Mutations in a minibinder designed against YwqJ-like deaminase

The target is a YwqJ-like deaminase, possibly a single domain of it.

Target sequence: MQHEPGTLLYDPATDKVGEYQDRSGPYAMLRPVGGGREWQADPTALRPATTQERLSAGVRAANQRARTDAPFLVDIGAPRPPVPTPDCAECVDLAARRADARATHDYSAETDANVLLRSHQRREHQD

Starting binder: SDDEIIINIAQEYIKTGNPGAADFFEKLVFLAKESKNPEIISLLKKAAKSEAERLLFREVFEN

Modelled complex:
Amino acid sequence: MQHEPGTLLYDPATDKVGEYQDRSGPYAMLRPVGGGREWQADPTALRPATTQERLSAGVRAANQRARTDAPFLVDIGAPRPPVPTPDCAECVDLAARRADARATHDYSAETDANVLLRSHQRREHQD
Amino acid sequence: SDDEIIINIAQEYIKTGNPGAADFFEKLVFLAKESKNPEIISLLKKAAKSEAERLLFREVFEN
Repeated sequence: MQHEPGTLLYDPATDKVGEYQDRSGPYAMLRPVGGGREWQADPTALRPATTQERLSAGVRAANQRARTDAPFLVDIGAPRPPVPTPDCAECVDLAARRADARATHDYSAETDANVLLRSHQRREHQD
Repeated sequence: SDDEIIINIAQEYIKTGNPGAADFFEKLVFLAKESKNPEIISLLKKAAKSEAERLLFREVFEN
């Protein structure tokens, strides 16, 4: 079965959730949530991670990232950074706050800004 | 059950002092909104520490 890169899959052979990277010969290459060494998995044995497995992996990876300087790429329900509306001053201000956080490598402030911007857009830009 | 796993994750979130996890807190809040379980809601209120997390909790559960 073909998977898109970044998809979170459960590997029963290792009892781990991993992020699909690519196919390597007869194997799927998975990366641990939060980073680390990739491992080879049987692509016929993999299944999509459940919502619970994805949330648990995401929270654990975020906790580890807050204590380390490792980058994370995690697809937990397909969250993407919100796109600001250019003619909205509050969107622009929150996007600037996010850009500042990225420039200073402040992941906590960056994720806060994303949540605030999504909340603003739900209130002011919905429908 | 989903409720049991959400409770365990929320308790881990509170215990670890989870800076930089607001995107994941957001997912927990929206998952818990569908469950309507008051124990989970109480845990998430306690878990909401940052400005963004507290604002989100209020938006979903107190409006």

All structures and binding changes described here are computed predictions, not measurements.

1. Binder glycine 20 is mutated to tyrosine and glutamate 26 to aspartate. Gly20, in a loop, hydrogen-bonds through its backbone to target Ser108; Glu26, in helix 2, lies against target Val115 and forms salt bridges with Arg118 and Arg122. What the pair does is sharply reduce predicted binding, and it is dropped. No reliable pose emerges. The ring may crowd the loop, or the shorter acid may miss the arginines.

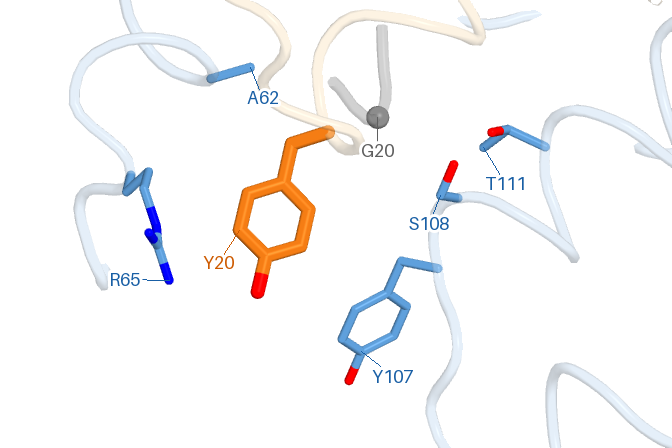
Glycine 20 to tyrosine near target Tyr107, Ser108 and Thr111, with the old side chain gray, the new one orange and target residues blue. Throughout, dashed lines are the polar contacts of just the one model drawn; only those that persist from model to model count as bonds in the text.

2. Two changes are made to the binder's loop: asparagine 18 to phenylalanine and glycine 20 to leucine. Asn18 hydrogen-bonds to target Asn63, and Gly20 to Ser108. Predicted binding is about unchanged, and neither is kept. Phe18 finds no stable partner and Leu20 grazes target Ser108 and Thr111. New contacts from binder Ala22 may offset the lost bonds.

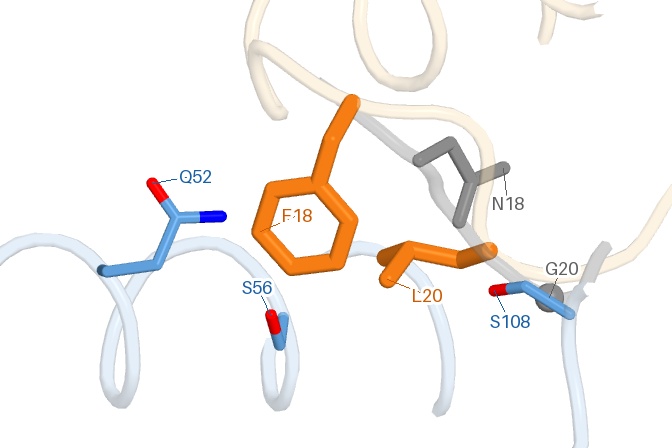
Asparagine 18 to phenylalanine and glycine 20 to leucine, overlaid on the old binder, with target Gln52, Ser56 and Ser108.

3. In helix 1, binder isoleucine 9, which rests on target Leu55, Ser56 and Val59, is mutated to serine. This leaves the modelled hold about as it was, and the starting design remains the running best. Ser9 only brushes target Leu55, while binder Glu12 picks up Val59. The isoleucine's hydrophobic packing seems dispensable.

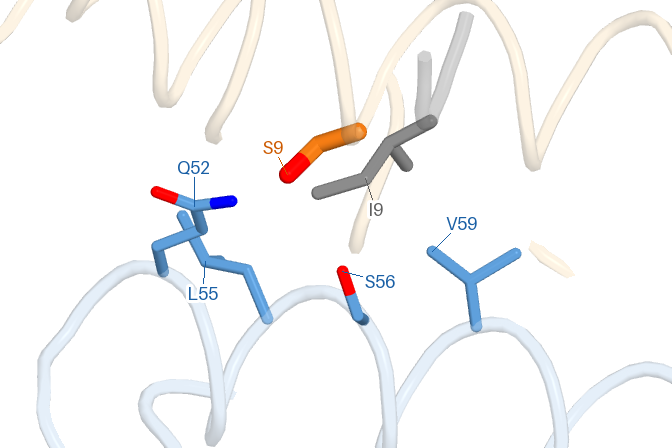
Isoleucine 9 to serine, with target Leu55, Ser56 and Val59.

4. Binder glycine 20 is mutated to lysine and lysine 27 to alanine. Gly20 bonds to target Ser108, and Lys27, in helix 2, leans on target Pro79. The predicted interaction loses much of its strength, and the variant is discarded. It cannot be placed with confidence. Added charge in the loop or lost packing on the proline could be responsible.

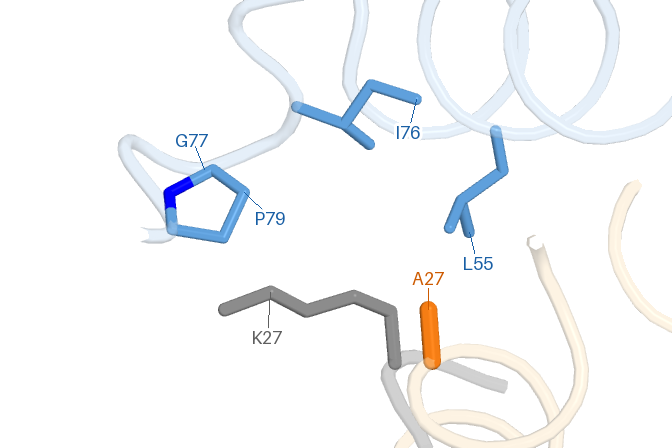
Lysine 27 to alanine, laid onto the earlier pose, with target Ile76 and Pro79.

5. In helix 4, binder leucine 55, which contacts target Leu116, is mutated to valine. The effect is to boost predicted binding, and this becomes the running best. Val55 still meets Leu116, while binder Asn18, Pro19 and Ala22 gain contacts with target Ala62, Ser108 and Asp112, respectively. The smaller hydrophobic side chain may let the binder settle more snugly.

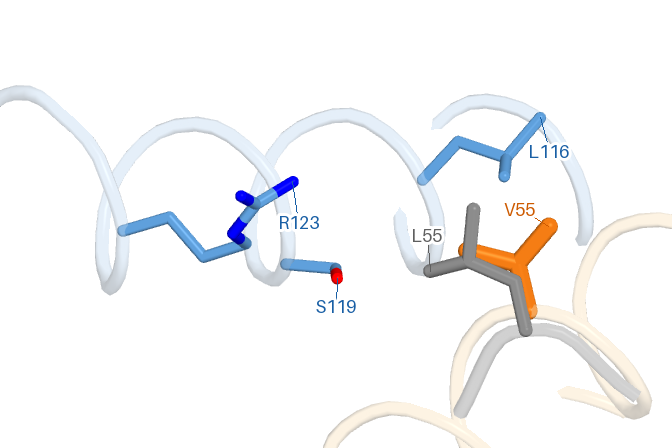
Leucine 55 to valine, with target Leu116, Ser119 and Arg123.

6. Binder threonine 16 is mutated to valine and phenylalanine 30 to isoleucine. Thr16, in helix 1, hydrogen-bonds to target Asn63; Phe30, in helix 2, lies against target Arg122. The computed outcome is a decline, so neither is retained. The binder shifts, with Val16 just skimming target Leu55 and Ile30 skimming Arg122. Losing the hydroxyl, or the flat ring that suits an arginine, may explain the cost.

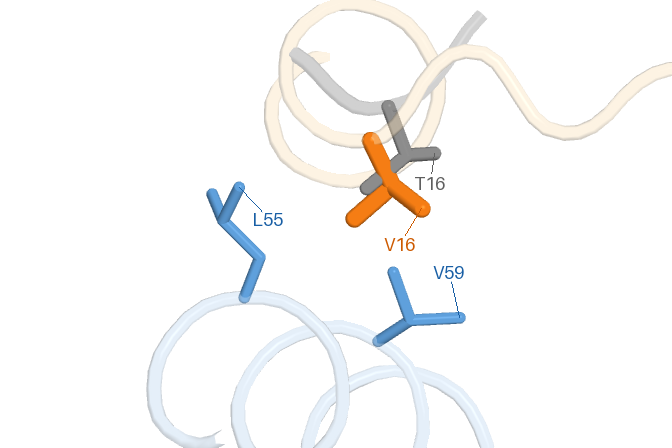
Threonine 16 to valine, overlaid on the old binder, with target Leu55 and Val59.

7. In helix 2, binder alanine 22 is mutated to leucine and glutamate 26 to valine. Ala22 nestles against target Thr111, Asp112 and Val115, and Glu26 pairs with Arg118 and Arg122. The pair leaves the predicted hold far looser and is set aside. No dependable complex results. Leucine may overfill a tight space, and valine cannot form salt bridges.

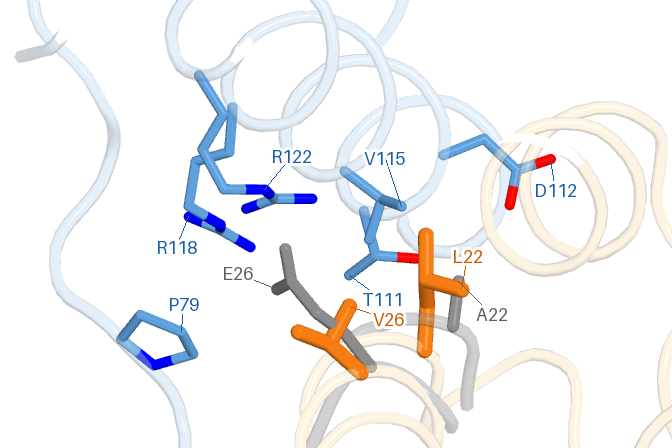
Alanine 22 to leucine and glutamate 26 to valine, laid onto the earlier pose, with target Thr111, Asp112, Val115, Arg118 and Arg122.

8. Binder isoleucine 9 is mutated to alanine and asparagine 18 to phenylalanine. Ile9 touches target Leu55, and Asn18 hydrogen-bonds to target Ala62 and Asn63. The modelled interaction roughly keeps the strength of the running best, which stays in place. The binder repositions, and neither new residue makes lasting contact. As steps 2 and 3 suggest, both original side chains appear expendable.

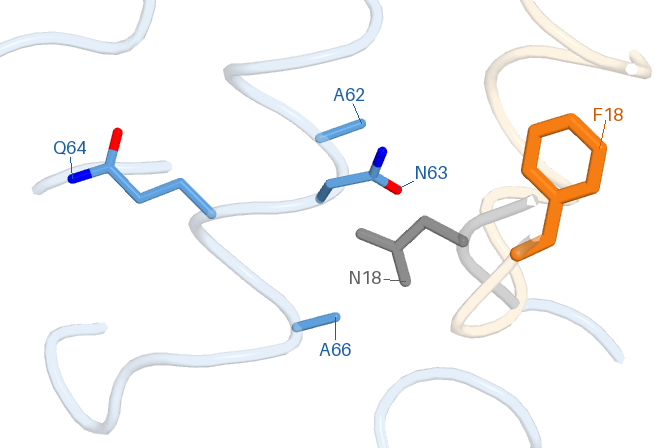
Asparagine 18 to phenylalanine, with target Ala62 and Asn63.

9. In helix 4, binder glutamate 51 is mutated to leucine and glutamate 59 to phenylalanine. Glu51 pairs with target Arg97; Glu59 hydrogen-bonds to target Ser119 and pairs with Arg122. What these mutations do is greatly reduce predicted binding, and they are dropped. The pose becomes uncertain, plausibly because neither replacement complements an arginine's charge. Glu59 may matter more, since the Glu51 bridge disappears in steps 2 and 3 without evident cost.

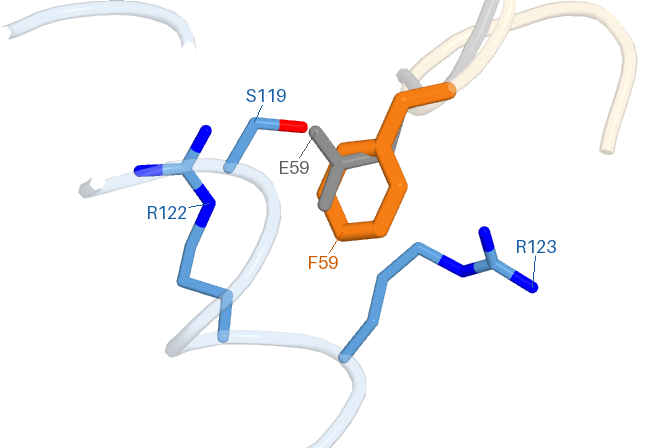
Glutamate 59 to phenylalanine, laid onto the earlier pose, with target Ser119, Arg122 and Arg123.

10. Binder isoleucine 9 and phenylalanine 30, which touch target Leu55 and Arg122 respectively, are each mutated to leucine. The outcome for predicted binding is a decline, and the running best stands. In a shifted pose, Leu9 meets target Gly58, Leu30 still reaches Arg122, and binder Thr16 loses target Asn63. Together with step 6, this hints that the ring at position 30 helps, though neither step isolates it.

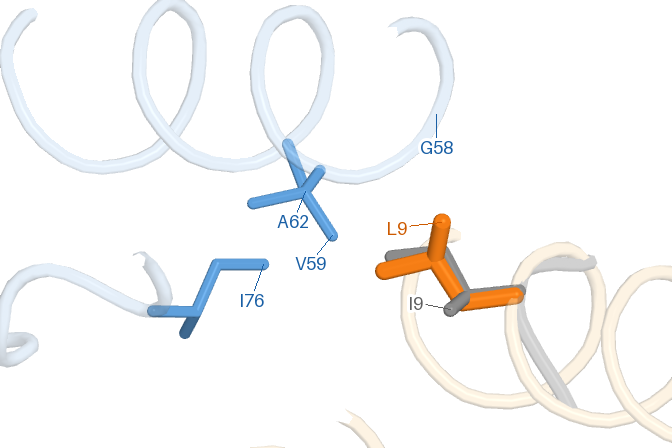
Isoleucine 9 to leucine, overlaid on the old binder, with target Gly58, Val59 and Ala62.

11. Binder phenylalanine 24 is mutated to leucine and leucine 56 to aspartate. Phe24, in helix 2, sits on target Val59 and Ile76; Leu56, in helix 4, covers target Val115. This leaves the computed hold much looser, and both are rejected. No credible pose is found. Burying a charge against valine is probably costly, and the smaller residue at position 24 may leave a gap.

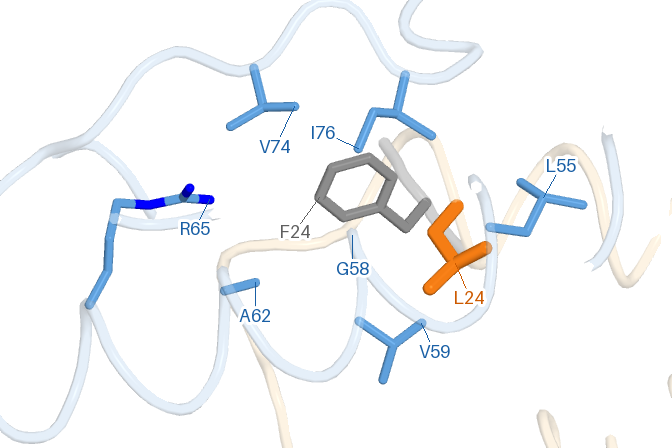
Phenylalanine 24 to leucine, laid onto the earlier pose, with target Leu55, Val59 and Ile76.

12. Binder proline 19 is mutated to glycine and aspartate 23 to glutamate. Pro19, in the loop, makes a backbone hydrogen bond to target Ser108; Asp23, in helix 2, touches target Thr111. The predicted interaction gains strength, and both mutations join Val55 in the running best. The binder shifts and Gly19 has no steady partner, but Glu23 keeps Thr111, hydrogen-bonds to target Asn114 and forms a salt bridge with Arg118. The longer reach is a likely cause, although a more flexible loop may contribute.

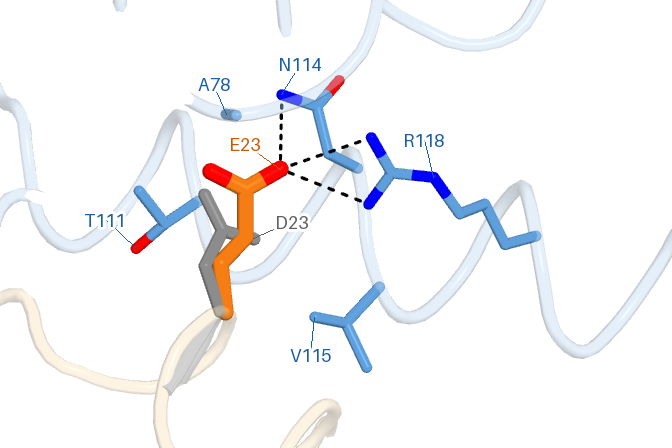
Aspartate 23 to glutamate, overlaid on the old binder, with target Thr111, Asn114 and Arg118.

13. Binder glutamate 26, now resting on target Val115 and paired with Arg118, is mutated to aspartate. The effect is to cut predicted binding severely, so glutamate stays. The variant has no trustworthy pose. Because the charge is preserved, side-chain length or aspartate's poorer fit in a helix probably matters. Loss of Glu26 could also account for steps 1 and 7.

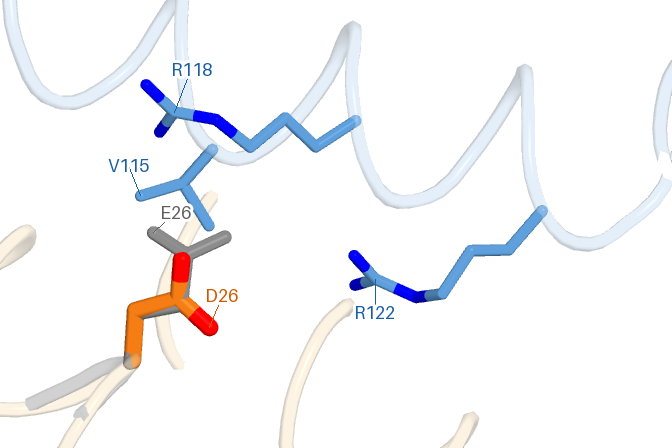
Glutamate 26 to aspartate, laid onto the earlier pose, with target Val115, Arg118 and Arg122.

14. In helix 1, binder isoleucine 6, which has no consistent target contact, is mutated to leucine. The computed outcome is essentially no change, and the mutation is not kept. Leu6 only grazes target Phe72, as fits a position at the margin of the interface.

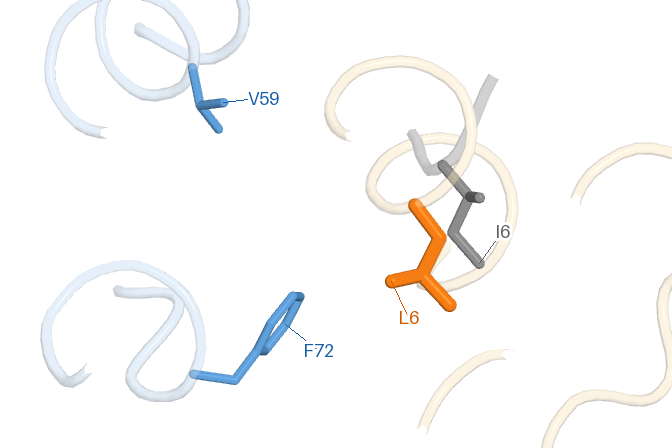
Isoleucine 6 to leucine, with target Val59 and Phe72.

15. In helix 1, binder aspartate 2 and isoleucine 9 are each mutated to serine. Asp2 has no regular partner, and Ile9 now rests on target Val59 and Ala62. The pair leaves the predicted hold tighter and is carried forward. Ser2 stays clear of the target, while Ser9 lies against target Val74 and hydrogen-bonds to its backbone. Binder Ile5, Thr16 and Ala21 gain target Leu73, Leu55 and Thr51, respectively. Serine 9 makes little difference in step 3, so the gain may depend on the pose adopted in step 12, or on Ser2.

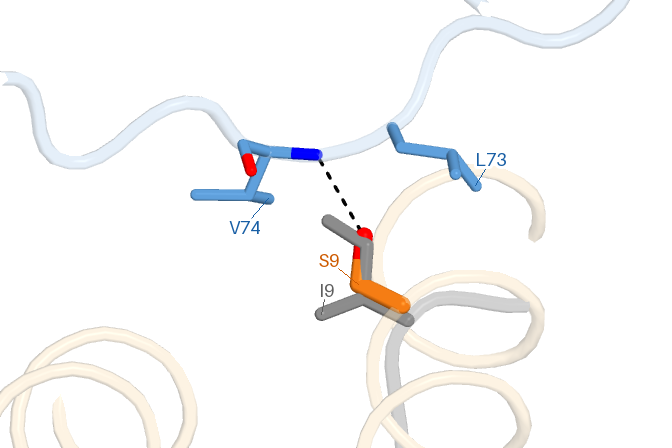
Isoleucine 9 to serine, overlaid on the old binder, with target Leu73 and Val74.

16. Binder glycine 20 is mutated to threonine and alanine 22 to tyrosine. Gly20 lightly touches target Thr51, Gln52, Ser108 and Thr111; Ala22 fits against Thr111, Asp112 and Val115. The modelled interaction loses a great deal of strength, and the variant is discarded. No convincing pose remains. Since position 20 accepts leucine in step 2, crowding at position 22 is the likelier cause, though it is not isolated.

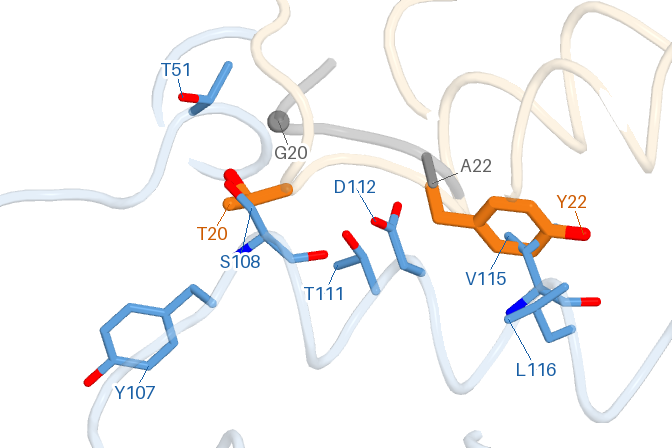
Glycine 20 to threonine and alanine 22 to tyrosine, laid onto the earlier pose, with target Thr51, Ser108, Thr111, Asp112 and Val115.

The best design overall comes from step 15 and carries Ser2, Ser9, Gly19, Glu23 and Val55. Its interface is modelled with confidence, and its predicted binding is far better than that of the starting design.

Final binder: SSDEIIINSAQEYIKTGNGGAAEFFEKLVFLAKESKNPEIISLLKKAAKSEAERVLFREVFEN

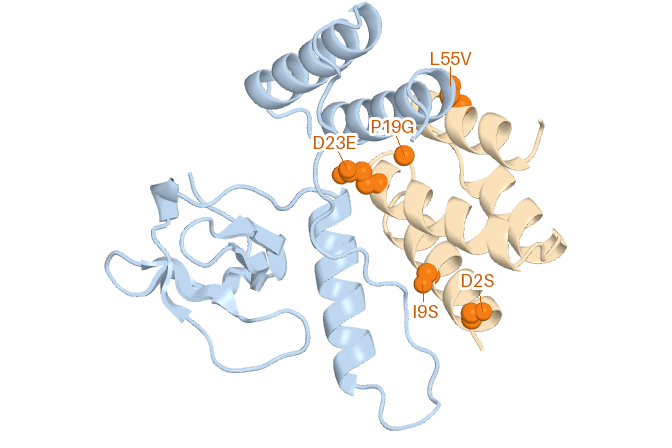
The whole final complex, with the target pale blue, the binder pale orange and side chains that differ from the start as orange spheres.

The predictions favor a binder that meets the target's arginines with long acidic side chains: Glu23 and Glu26 at target Arg118, and Glu59 at Arg122, with Glu51 at Arg97 apparently less critical. Beside these, they favor compact hydrophobic packing, with binder Ala22, Ala52, Val55 and Leu56 covering target Val115 and Leu116. Aromatic residues appear to suit binder position 24, against target Leu55, Val59 and Ile76, and position 30, against Arg122. In the final pose, a small polar residue at binder position 9 reaches the backbone of target Val74.

The clearest thing to avoid is shortening binder Glu26. On the weaker evidence of paired mutations, the predictions also disfavor bulk at position 22, charge at position 56, replacing the rings at positions 24 and 30, and making both helix 4 glutamates hydrophobic. Glycine remains the cautious choice at position 20, although leucine is tolerated there.